# Fitting an antibody to a PadR domain

The surface covered by this antibody Fv ran from a pair of strands, through a short loop, onto a helix bearing both charged and hydrophobic side chains. It belonged to a bacterial target, the transcription regulator PadR N-terminal domain-containing protein. All structures and outcomes here were computed, and none was confirmed by experiment.

Target sequence: MAREQFQTLTEPMYYILLSLMEECCGVDIMEKVETISAGRVKVGPGTLYAMLSKFEENHIIVKTAEIGRRKSYVITDLGKEMVEKEYKRLRIMAEDGERYFRKKI

Starting antibody: VH: QVQLVQSGAEVKKPGASVKVSCKAFGYTFTSYFMHWVRQAPGQGLEWVGWIVPKSGYARYAQKFQGRVTMTRDTSISTAYMELSRLRSDDTAVYYCARGADASGFSYLAYWGQGTMVTVSS VL: DIQMTQSPSSVSASVGDRVTIACQASQSVRRLLNWYQQRPGKAPQLLIYKASTLQSGVPSRFSGSGSGTDFTLTINSLQPEDFATYYCQQGLSSARTFGGGTKLEIK

Predicted complex (target, then binder):
Amino acid sequence: MAREQFQTLTEPMYYILLSLMEECCGVDIMEKVETISAGRVKVGPGTLYAMLSKFEENHIIVKTAEIGRRKSYVITDLGKEMVEKEYKRLRIMAEDGERYFRKKI
Amino acid sequence: QVQLVQSGAEVKKPGASVKVSCKAFGYTFTSYFMHWVRQAPGQGLEWVGWIVPKSGYARYAQKFQGRVTMTRDTSISTAYMELSRLRSDDTAVYYCARGADASGFSYLAYWGQGTMVTVSS
Amino acid sequence: DIQMTQSPSSVSASVGDRVTIACQASQSVRRLLNWYQQRPGKAPQLLIYKASTLQSGVPSRFSGSGSGTDFTLTINSLQPEDFATYYCQQGLSSARTFGGGTKLEIK
Repeated sequence: MAREQFQTLTEPMYYILLSLMEECCGVDIMEKVETISAGRVKVGPGTLYAMLSKFEENHIIVKTAEIGRRKSYVITDLGKEMVEKEYKRLRIMAEDGERYFRKKI
Repeated sequence: QVQLVQSGAEVKKPGASVKVSCKAFGYTFTSYFMHWVRQAPGQGLEWVGWIVPKSGYARYAQKFQGRVTMTRDTSISTAYMELSRLRSDDTAVYYCARGADASGFSYLAYWGQGTMVTVSS
Repeated sequence: DIQMTQSPSSVSASVGDRVTIACQASQSVRRLLNWYQQRPGKAPQLLIYKASTLQSGVPSRFSGSGSGTDFTLTINSLQPEDFATYYCQQGLSSARTFGGGTKLEIK
């Protein structure tokens, strides 16, 4: 599951999964991604639904509602593990860079 | 404290239906999946399905598709499992079980006491 | 569906013994493997989750290990209350499949 090609998360994938730490439907996911990222990341509907389909196929998220055409999802334990791993990776990279770019105190 | 209290034992004839209830205490009922798991006498555990209490959306094991319906009443924090067209091999203890956390699809931390359903031919 | 195979189906042991129980998945479930204990006439109880994390209140003589497809449950210094049936369960897919169980009996 989550093939070895998913060893890291792209920026949109990371924020989509953060948005799904609580149950959420498609329109709300796009809004959450923009809010969490302070406008730096925007995901259109087509890209979003393609990613959600791939995440569900790979057990990263699970569908929790389908009312008409509106689908809601929540992150799984696998998805949380993947986001946590990516968070730790990014923090390490930021720490490694800090000594080269940190303001003199 | 989290507690799941199930309805009492049932005796049914083949072809009938049974509806088992699971009343939840000590937590926000709509925030967690509810699972149903059964165990035939002397046998192992068999997953039947789950329901999302907030939406009513449910998923069932393929074996039970078409014969099981899971519902809930959020006003009394109660989940239901109905199994129709009963046959003798549906004789089992039926458990409800709740996942560990609200933010994800997780392991089964809390279990009801079980409901014995006997289908006598 | 992901198939879960437990071995042995039963084991006889004495108080104080060390016992290991194996669980094998038909495909990788990463670390998403849970263990349950069921005493006769009682509901199952969560013992270990995510392969190796003990549920609150579980004695430290229990431990779990493994990842991918192969997992073990170990009970060190068996106590009288440990004579029960143990089930593994994969937590990866929405169809929450269980192993067939391992009955631990007093010798």

Numbering is sequential along each chain, without an antibody numbering scheme. Antibody residues are marked heavy or light, and all others belong to the target.

At the start, heavy Phe33, Trp50, Val52, Ser55 and Tyr57 covered the strands at target Val62 to Ala65 and Val74. Heavy Phe105 lay against Val62 and Thr76, while heavy Asp101 paired with Lys80 but sat near the like charge of Asp77. Light Arg30, Leu32 and Leu92 surrounded target Leu78 on the helix. Each step was made from, and compared with, the best design so far, called the current lead.

## The strands and the edges of the site

Step 1. With heavy F33Y, heavy Y107F and light S93T, the predicted association with the target seemed to deteriorate. Heavy Phe33 had touched both Thr64 and Val74, whereas tyrosine kept only Thr64, perhaps because its hydroxyl suited the nonpolar valine poorly. Heavy Phe107 gave up a faint contact with Asp77, and light Thr93 settled against His59. None of these edits was kept.

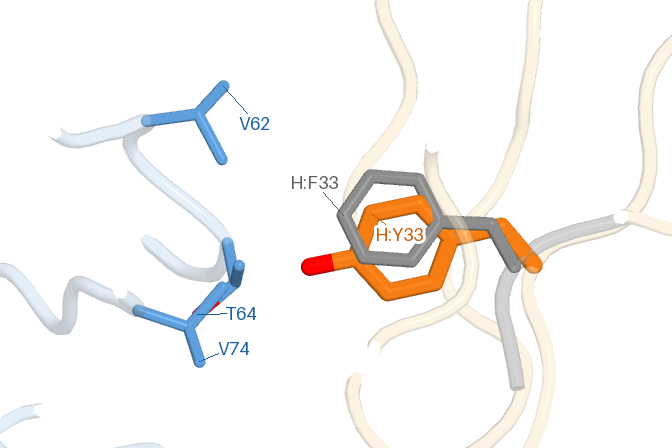
Heavy F33Y is shown with the old side chain in gray, the new one in orange and target Val62, Thr64 and Val74 in blue. The close-ups each come from a single predicted structure, whose polar contacts are dashed; the text follows the consensus of the predictions, so the two can differ.

Step 2. Per the model, heavy V52Y, heavy Y57S and light R30V probably lowered affinity a great deal. The variant could not be placed reliably, so its contacts were unknown. Heavy Tyr57 had stretched along Lys63, Thr64 and Ala65, a span that serine could hardly cover, and a ring replacing heavy Val52 may have crowded Thr64.

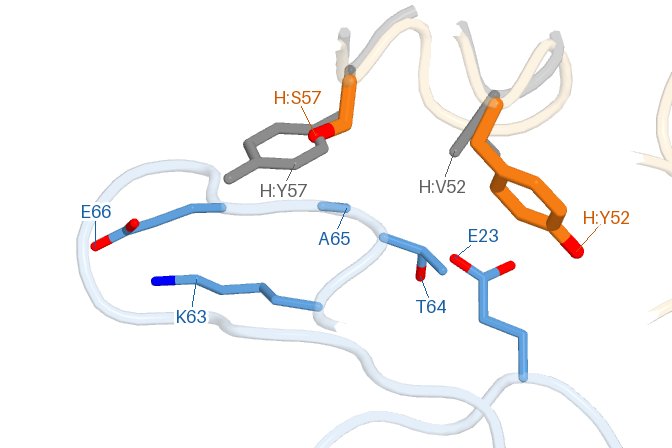
Heavy Y57S and V52Y appear with target Glu23 and Lys63 to Glu66.

Step 3. The variant with heavy V52Q and light R30Y seemed, in the prediction, to bind far less strongly than the current lead. The original side chains had rested on Thr64 and Leu78, respectively, and no dependable pose emerged for their replacements. Heavy Val52 had now been changed in two large losses, suggesting a preference for a compact nonpolar residue, though neither step isolated it.

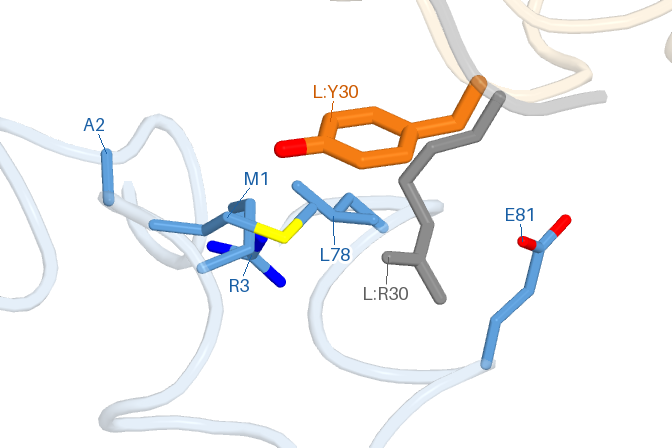
Light R30Y is drawn with target Met1, Ala2, Arg3, Leu78 and Glu81.

Step 4. With heavy S55T, heavy F105I and light S93A, computed affinity stayed about where it was. Heavy Thr55 retained a hydroxyl and, like serine, hydrogen-bonded to the Thr64 backbone. Heavy Ile105 held on to Val62 but lost Thr76, hinting that the ring was dispensable, and light Ala93 still only grazed His59. The starting design remained the current lead.

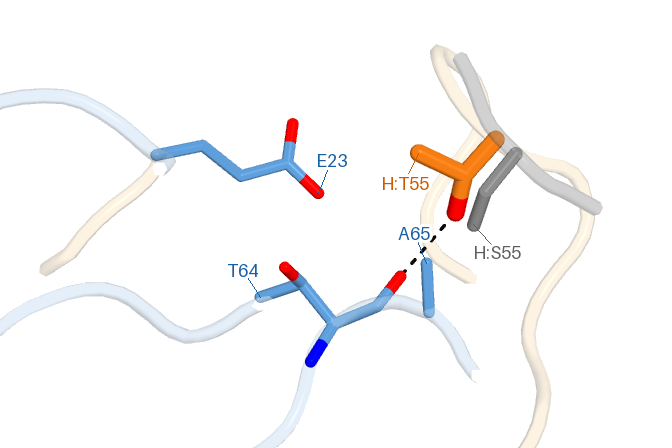
Heavy S55T is seen beside target Glu23, Thr64 and Ala65.

## Heavy CDR3 and the start of the helix

Step 5. Introducing heavy A102R and F105T raised predicted affinity. Heavy Arg102 brushed Glu22 and Val74, where alanine had made no steady contact. Heavy Thr105 gave up the ring's packing on Val62 and Thr76 and only skimmed Asp77 and Lys80.

The clearer gains were next door: heavy Gly104 formed a backbone-to-backbone hydrogen bond with Ile75, and the backbone of heavy Ser106 bonded to Asp77. Removing the ring may have let the loop settle closer, although either edit could have contributed. Both were carried forward.

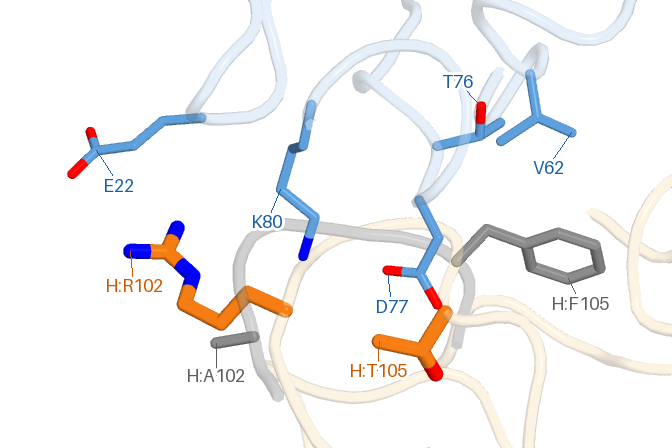
Heavy F105T and A102R are shown with target Glu22, Val62, Thr76, Asp77 and Lys80.

Step 6. Heavy S55T, light R30E and light S94G were expected to weaken the complex. In the current lead, light Arg30 lay on Leu78 and formed a salt bridge with Glu81. Glutamate lost that bridge and only glanced off Arg3 and Leu78, a plausible cost of placing an acid near an acidic helix. Heavy Thr55 preserved its contacts, while light Gly94 lost a slight touch on Val62. The edits were dropped.

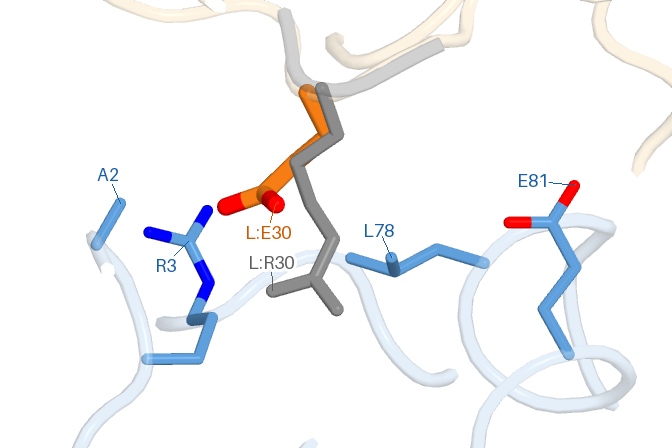
Light R30E appears with target Ala2, Arg3, Leu78 and Glu81.

Step 7. With heavy W50L, G104H and S106R, the modelled association seemed to deteriorate sharply. Heavy Trp50 had covered Val62, heavy Gly104 had bonded to the backbones of Ile75 and Asp77, and heavy Ser106 had also bonded to Asp77. No trustworthy pose remained. Bulky newcomers may have crowded this close approach while leucine left Val62 less covered.

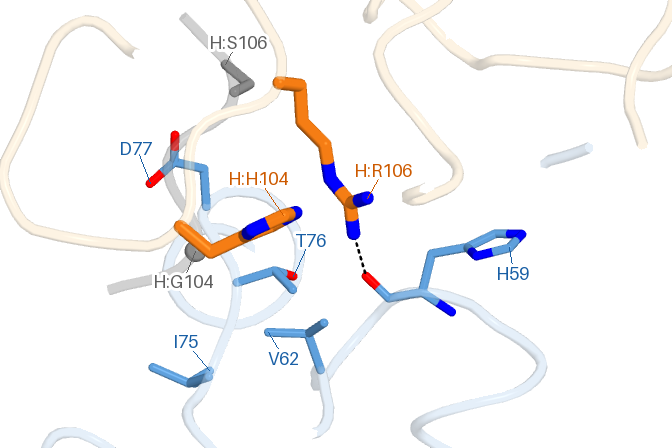
Heavy G104H and S106R are drawn with target His59, Val62, Ile75, Thr76 and Asp77.

Step 8. According to the model, heavy R102Y, light L32I and light L92D probably cut affinity severely. Heavy Arg102 had made only marginal contacts, but both light-chain leucines had pressed on Leu78, with light Leu92 also reaching His59. Burying an aspartate against a leucine is generally costly, which made light L92D a reasonable suspect, though the variant's placement was too uncertain to tell.

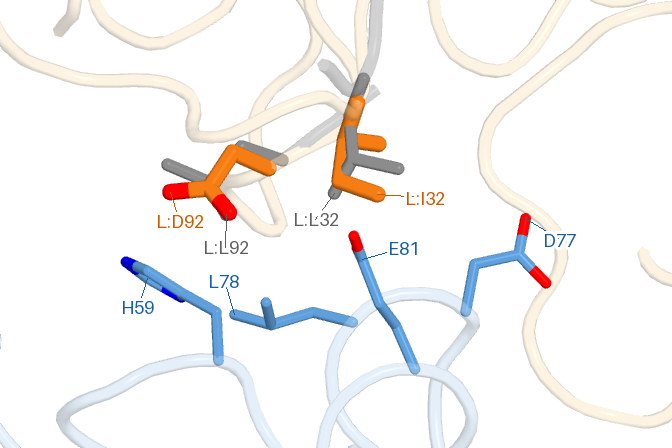
Light L32I and L92D are shown with target His59, Asp77, Leu78 and Glu81.

Step 9. The variant with heavy R102S, heavy S103G and light L32F was predicted to bind about as strongly as the current lead. Light Phe32 spread across Asp77, Leu78 and Glu81, where leucine had met only Leu78. However, heavy Gly103 lost the serine's contact with Ile75 and hydrogen bond to Lys80, and heavy Ser102 merely grazed Lys80. The bond from heavy Gly104 to Ile75 and the bridge from light Arg30 to Glu81 also disappeared. Gains and losses may have cancelled, and the variant was set aside.

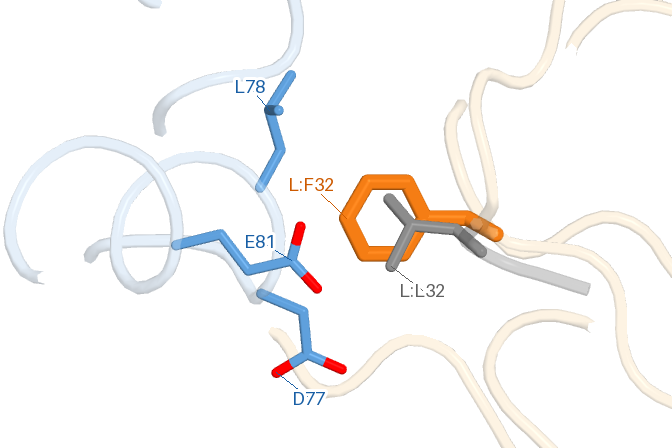
Light L32F is seen with target Asp77, Leu78 and Glu81.

Step 10. With heavy S103R and light L92W, computed affinity fell steeply. No reliable pose was found, leaving only the old contacts as clues. Heavy Ser103 had hydrogen-bonded to Lys80, which an arginine might repel, and tryptophan may have been too large for the place light Leu92 occupied against His59 and Leu78.

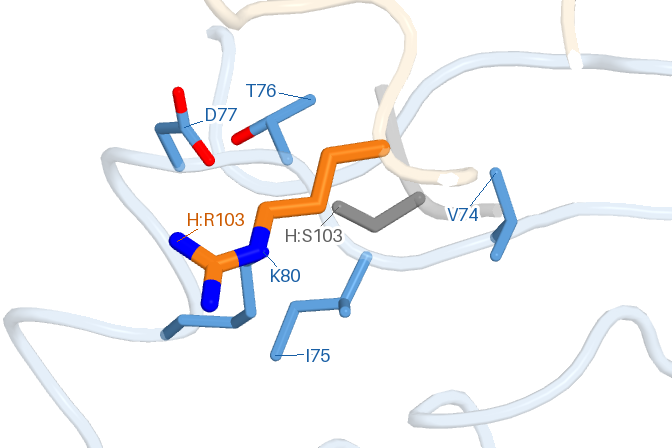
Heavy S103R is overlaid on the earlier design's pose, with target Val74 to Asp77 and Lys80.

## The central loop and light CDR1

Step 11. Introducing heavy G104P, light R30Y and light L32F increased predicted affinity. Heavy Pro104 exchanged glycine's backbone hydrogen bonds for packing on Val62, Val74 and Thr76. Proline has no amide hydrogen to donate, but its compact ring plausibly suited these branched side chains. Nearby, heavy Ser103 gained a hydrogen bond to Asp77, and heavy Thr105 met Thr76 and bonded to the Asp77 backbone.

Light Phe32 again spanned Asp77, Leu78 and Glu81, while light Tyr30 lay on Ala2 and Leu78, giving up the Glu81 salt bridge. Heavy Phe33 lost Val62 and Val74, and heavy Asp101 lost its bridge to Lys80. All three edits were kept. Both light edits had appeared in discarded variants, a reminder that a group's outcome is no verdict on each member.

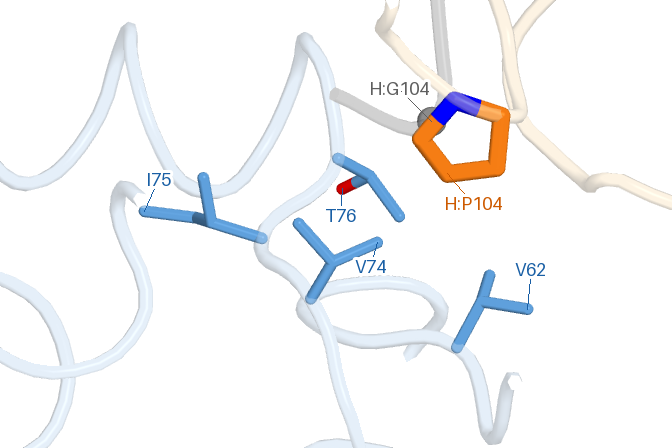
Heavy G104P is shown with target Val62, Val74, Ile75 and Thr76.

Step 12. Heavy A58T, heavy G99L and light R31N were expected to strengthen the complex. Their own contacts explained little: neither heavy position touched the target steadily before or after, and light Asn31 only came within grazing distance of Glu81. Elsewhere, light Lys50 formed a salt bridge with Glu81, heavy Thr105 added a hydrogen bond to Asp77, and heavy Phe33 regained Val62. Heavy Asp101 also no longer sat close to Asp77. The benefit was probably indirect, through the seating of the loops, and this variant became the current lead.

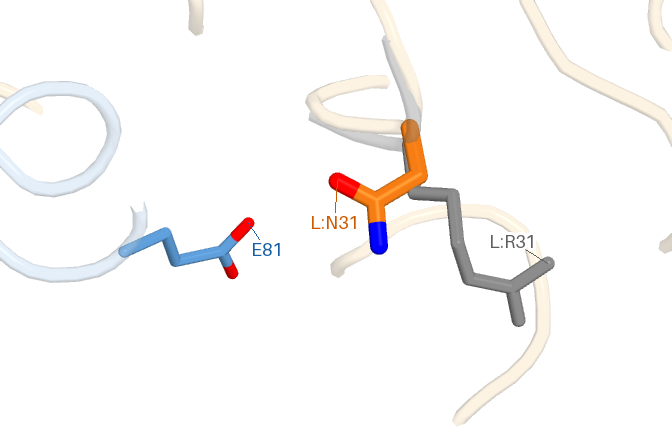
Light R31N appears with target Glu81.

## The strand edge and the helix face

Step 13. With heavy Y57K and T105Y, the predicted association seemed to worsen greatly, and the antibody took a different pose. Heavy Tyr57 had lain along Lys63 to Glu66, but lysine paired with Glu81 on the helix instead. Heavy Tyr105 touched His59, Thr76 and Leu78 and made hydrogen bonds of its own, yet these belonged to a poorer overall arrangement. Losing the strand contact or the snug fit of heavy Thr105 at Asp77 may have displaced the antibody.

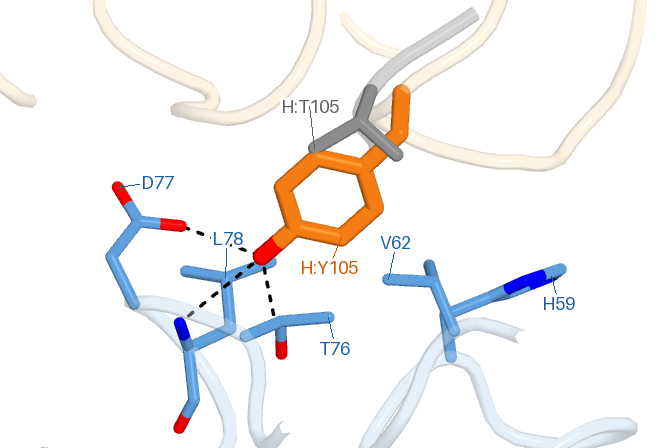
Heavy T105Y is drawn with target His59, Val62 and Thr76 to Leu78, with the old binder laid onto the new pose.

Step 14. Per the model, light Y30N and F32L probably lowered affinity by a wide margin. Light Tyr30 had rested on Glu4 and Leu78, and light Phe32 on Asp77, Leu78 and Glu81. The pose changed, and neither replacement kept a steady contact. Light Leu32 had served in earlier designs, so the loss may have reflected removing both rings together.

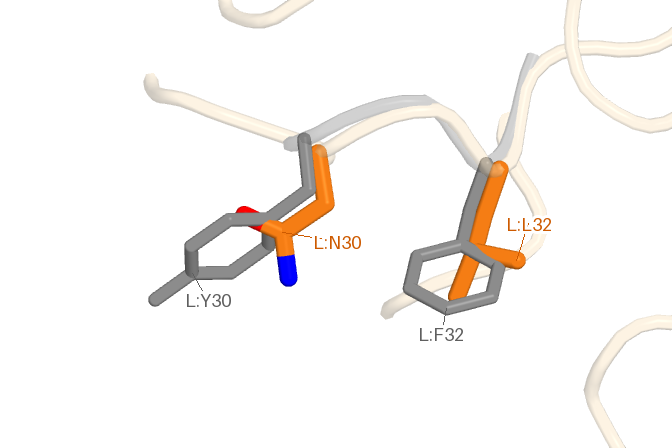
Light F32L and Y30N are shown with the old binder laid onto the new pose and no target residue near enough to draw.

Step 15. The variant with heavy K54Y and light N31K seemed, as modelled, to bind much less strongly than the current lead. The original residues had only brushed Glu23 and Glu81, respectively, and the variant had no convincing pose. Such slight contacts did not explain so large a loss.

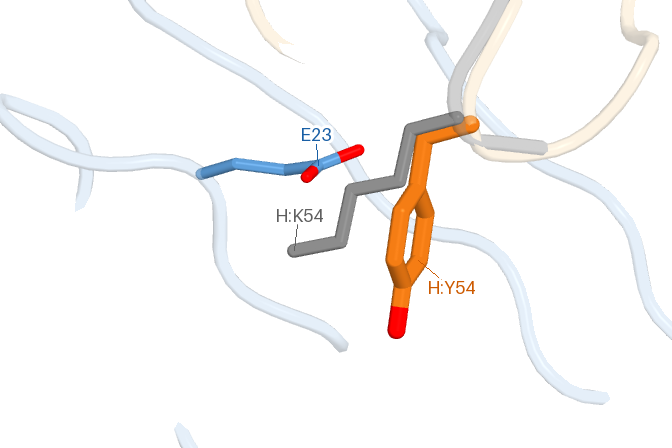
Heavy K54Y is overlaid on the earlier design's pose beside target Glu23.

Step 16. With heavy T105L, light F32N and light L92S, predicted affinity fell a long way. Leucine lacked the hydroxyl that had suited heavy Thr105 to Asp77, and the light edits swapped the hydrophobic cover of Leu78 for small polar groups. Either loss could have mattered, but no dependable pose was available to inspect.

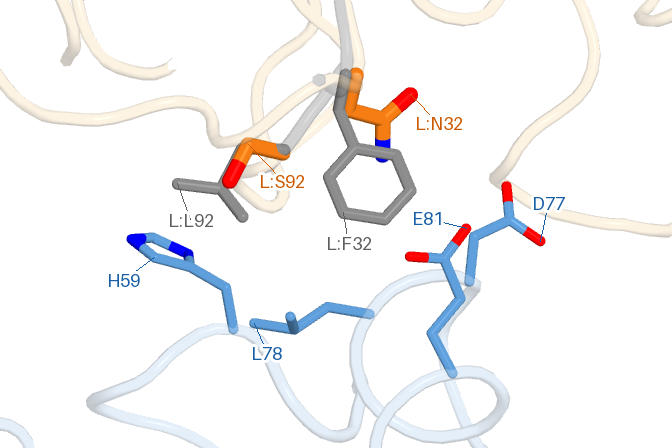
Light F32N and L92S are overlaid on the earlier design's pose, with target His59, Asp77, Leu78 and Glu81.

## The whole interface

The best design came from step 12 and was predicted to bind far better than the start, with a confidently modelled interface. It carried heavy A58T, G99L, A102R, G104P and F105T, together with light R30Y, R31N and L32F.

Final antibody: VH: QVQLVQSGAEVKKPGASVKVSCKAFGYTFTSYFMHWVRQAPGQGLEWVGWIVPKSGYTRYAQKFQGRVTMTRDTSISTAYMELSRLRSDDTAVYYCARLADRSPTSYLAYWGQGTMVTVSS VL: DIQMTQSPSSVSASVGDRVTIACQASQSVYNFLNWYQQRPGKAPQLLIYKASTLQSGVPSRFSGSGSGTDFTLTINSLQPEDFATYYCQQGLSSARTFGGGTKLEIK

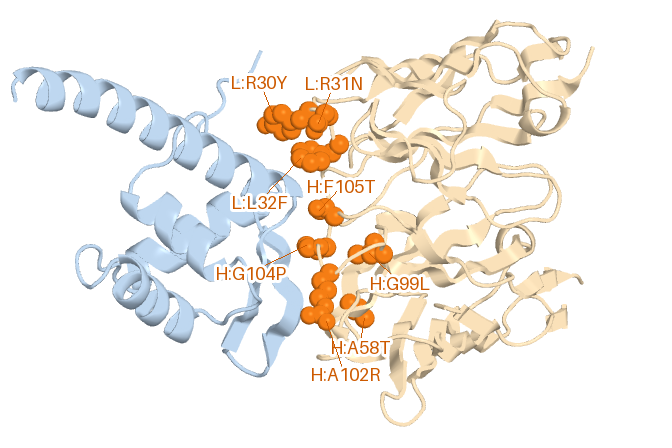
The final complex is shown with the target in pale blue, the binder in pale orange and side chains that differ from the start as orange spheres.

Along the strands, the predictions favored aromatic cover from heavy Phe33, Trp50 and Tyr57, a compact heavy Val52, and a small hydroxyl residue at heavy 55 for the Thr64 backbone. At the centre, they favored heavy Pro104 against Val62 and Val74 to Thr76, flanked by heavy Ser103 and Thr105 as small hydrogen-bonding partners for target Asp77. On the helix, they favored light Tyr30, Phe32 and Leu92 around target Leu78, with light Lys50 answering the charge of Glu81.

The changes to avoid were bulky replacements at heavy 103 to 106, loss of the heavy Tyr57 ring, and acidic or small polar residues around Leu78. Because edits always came in groups, each of these preferences remained an inference.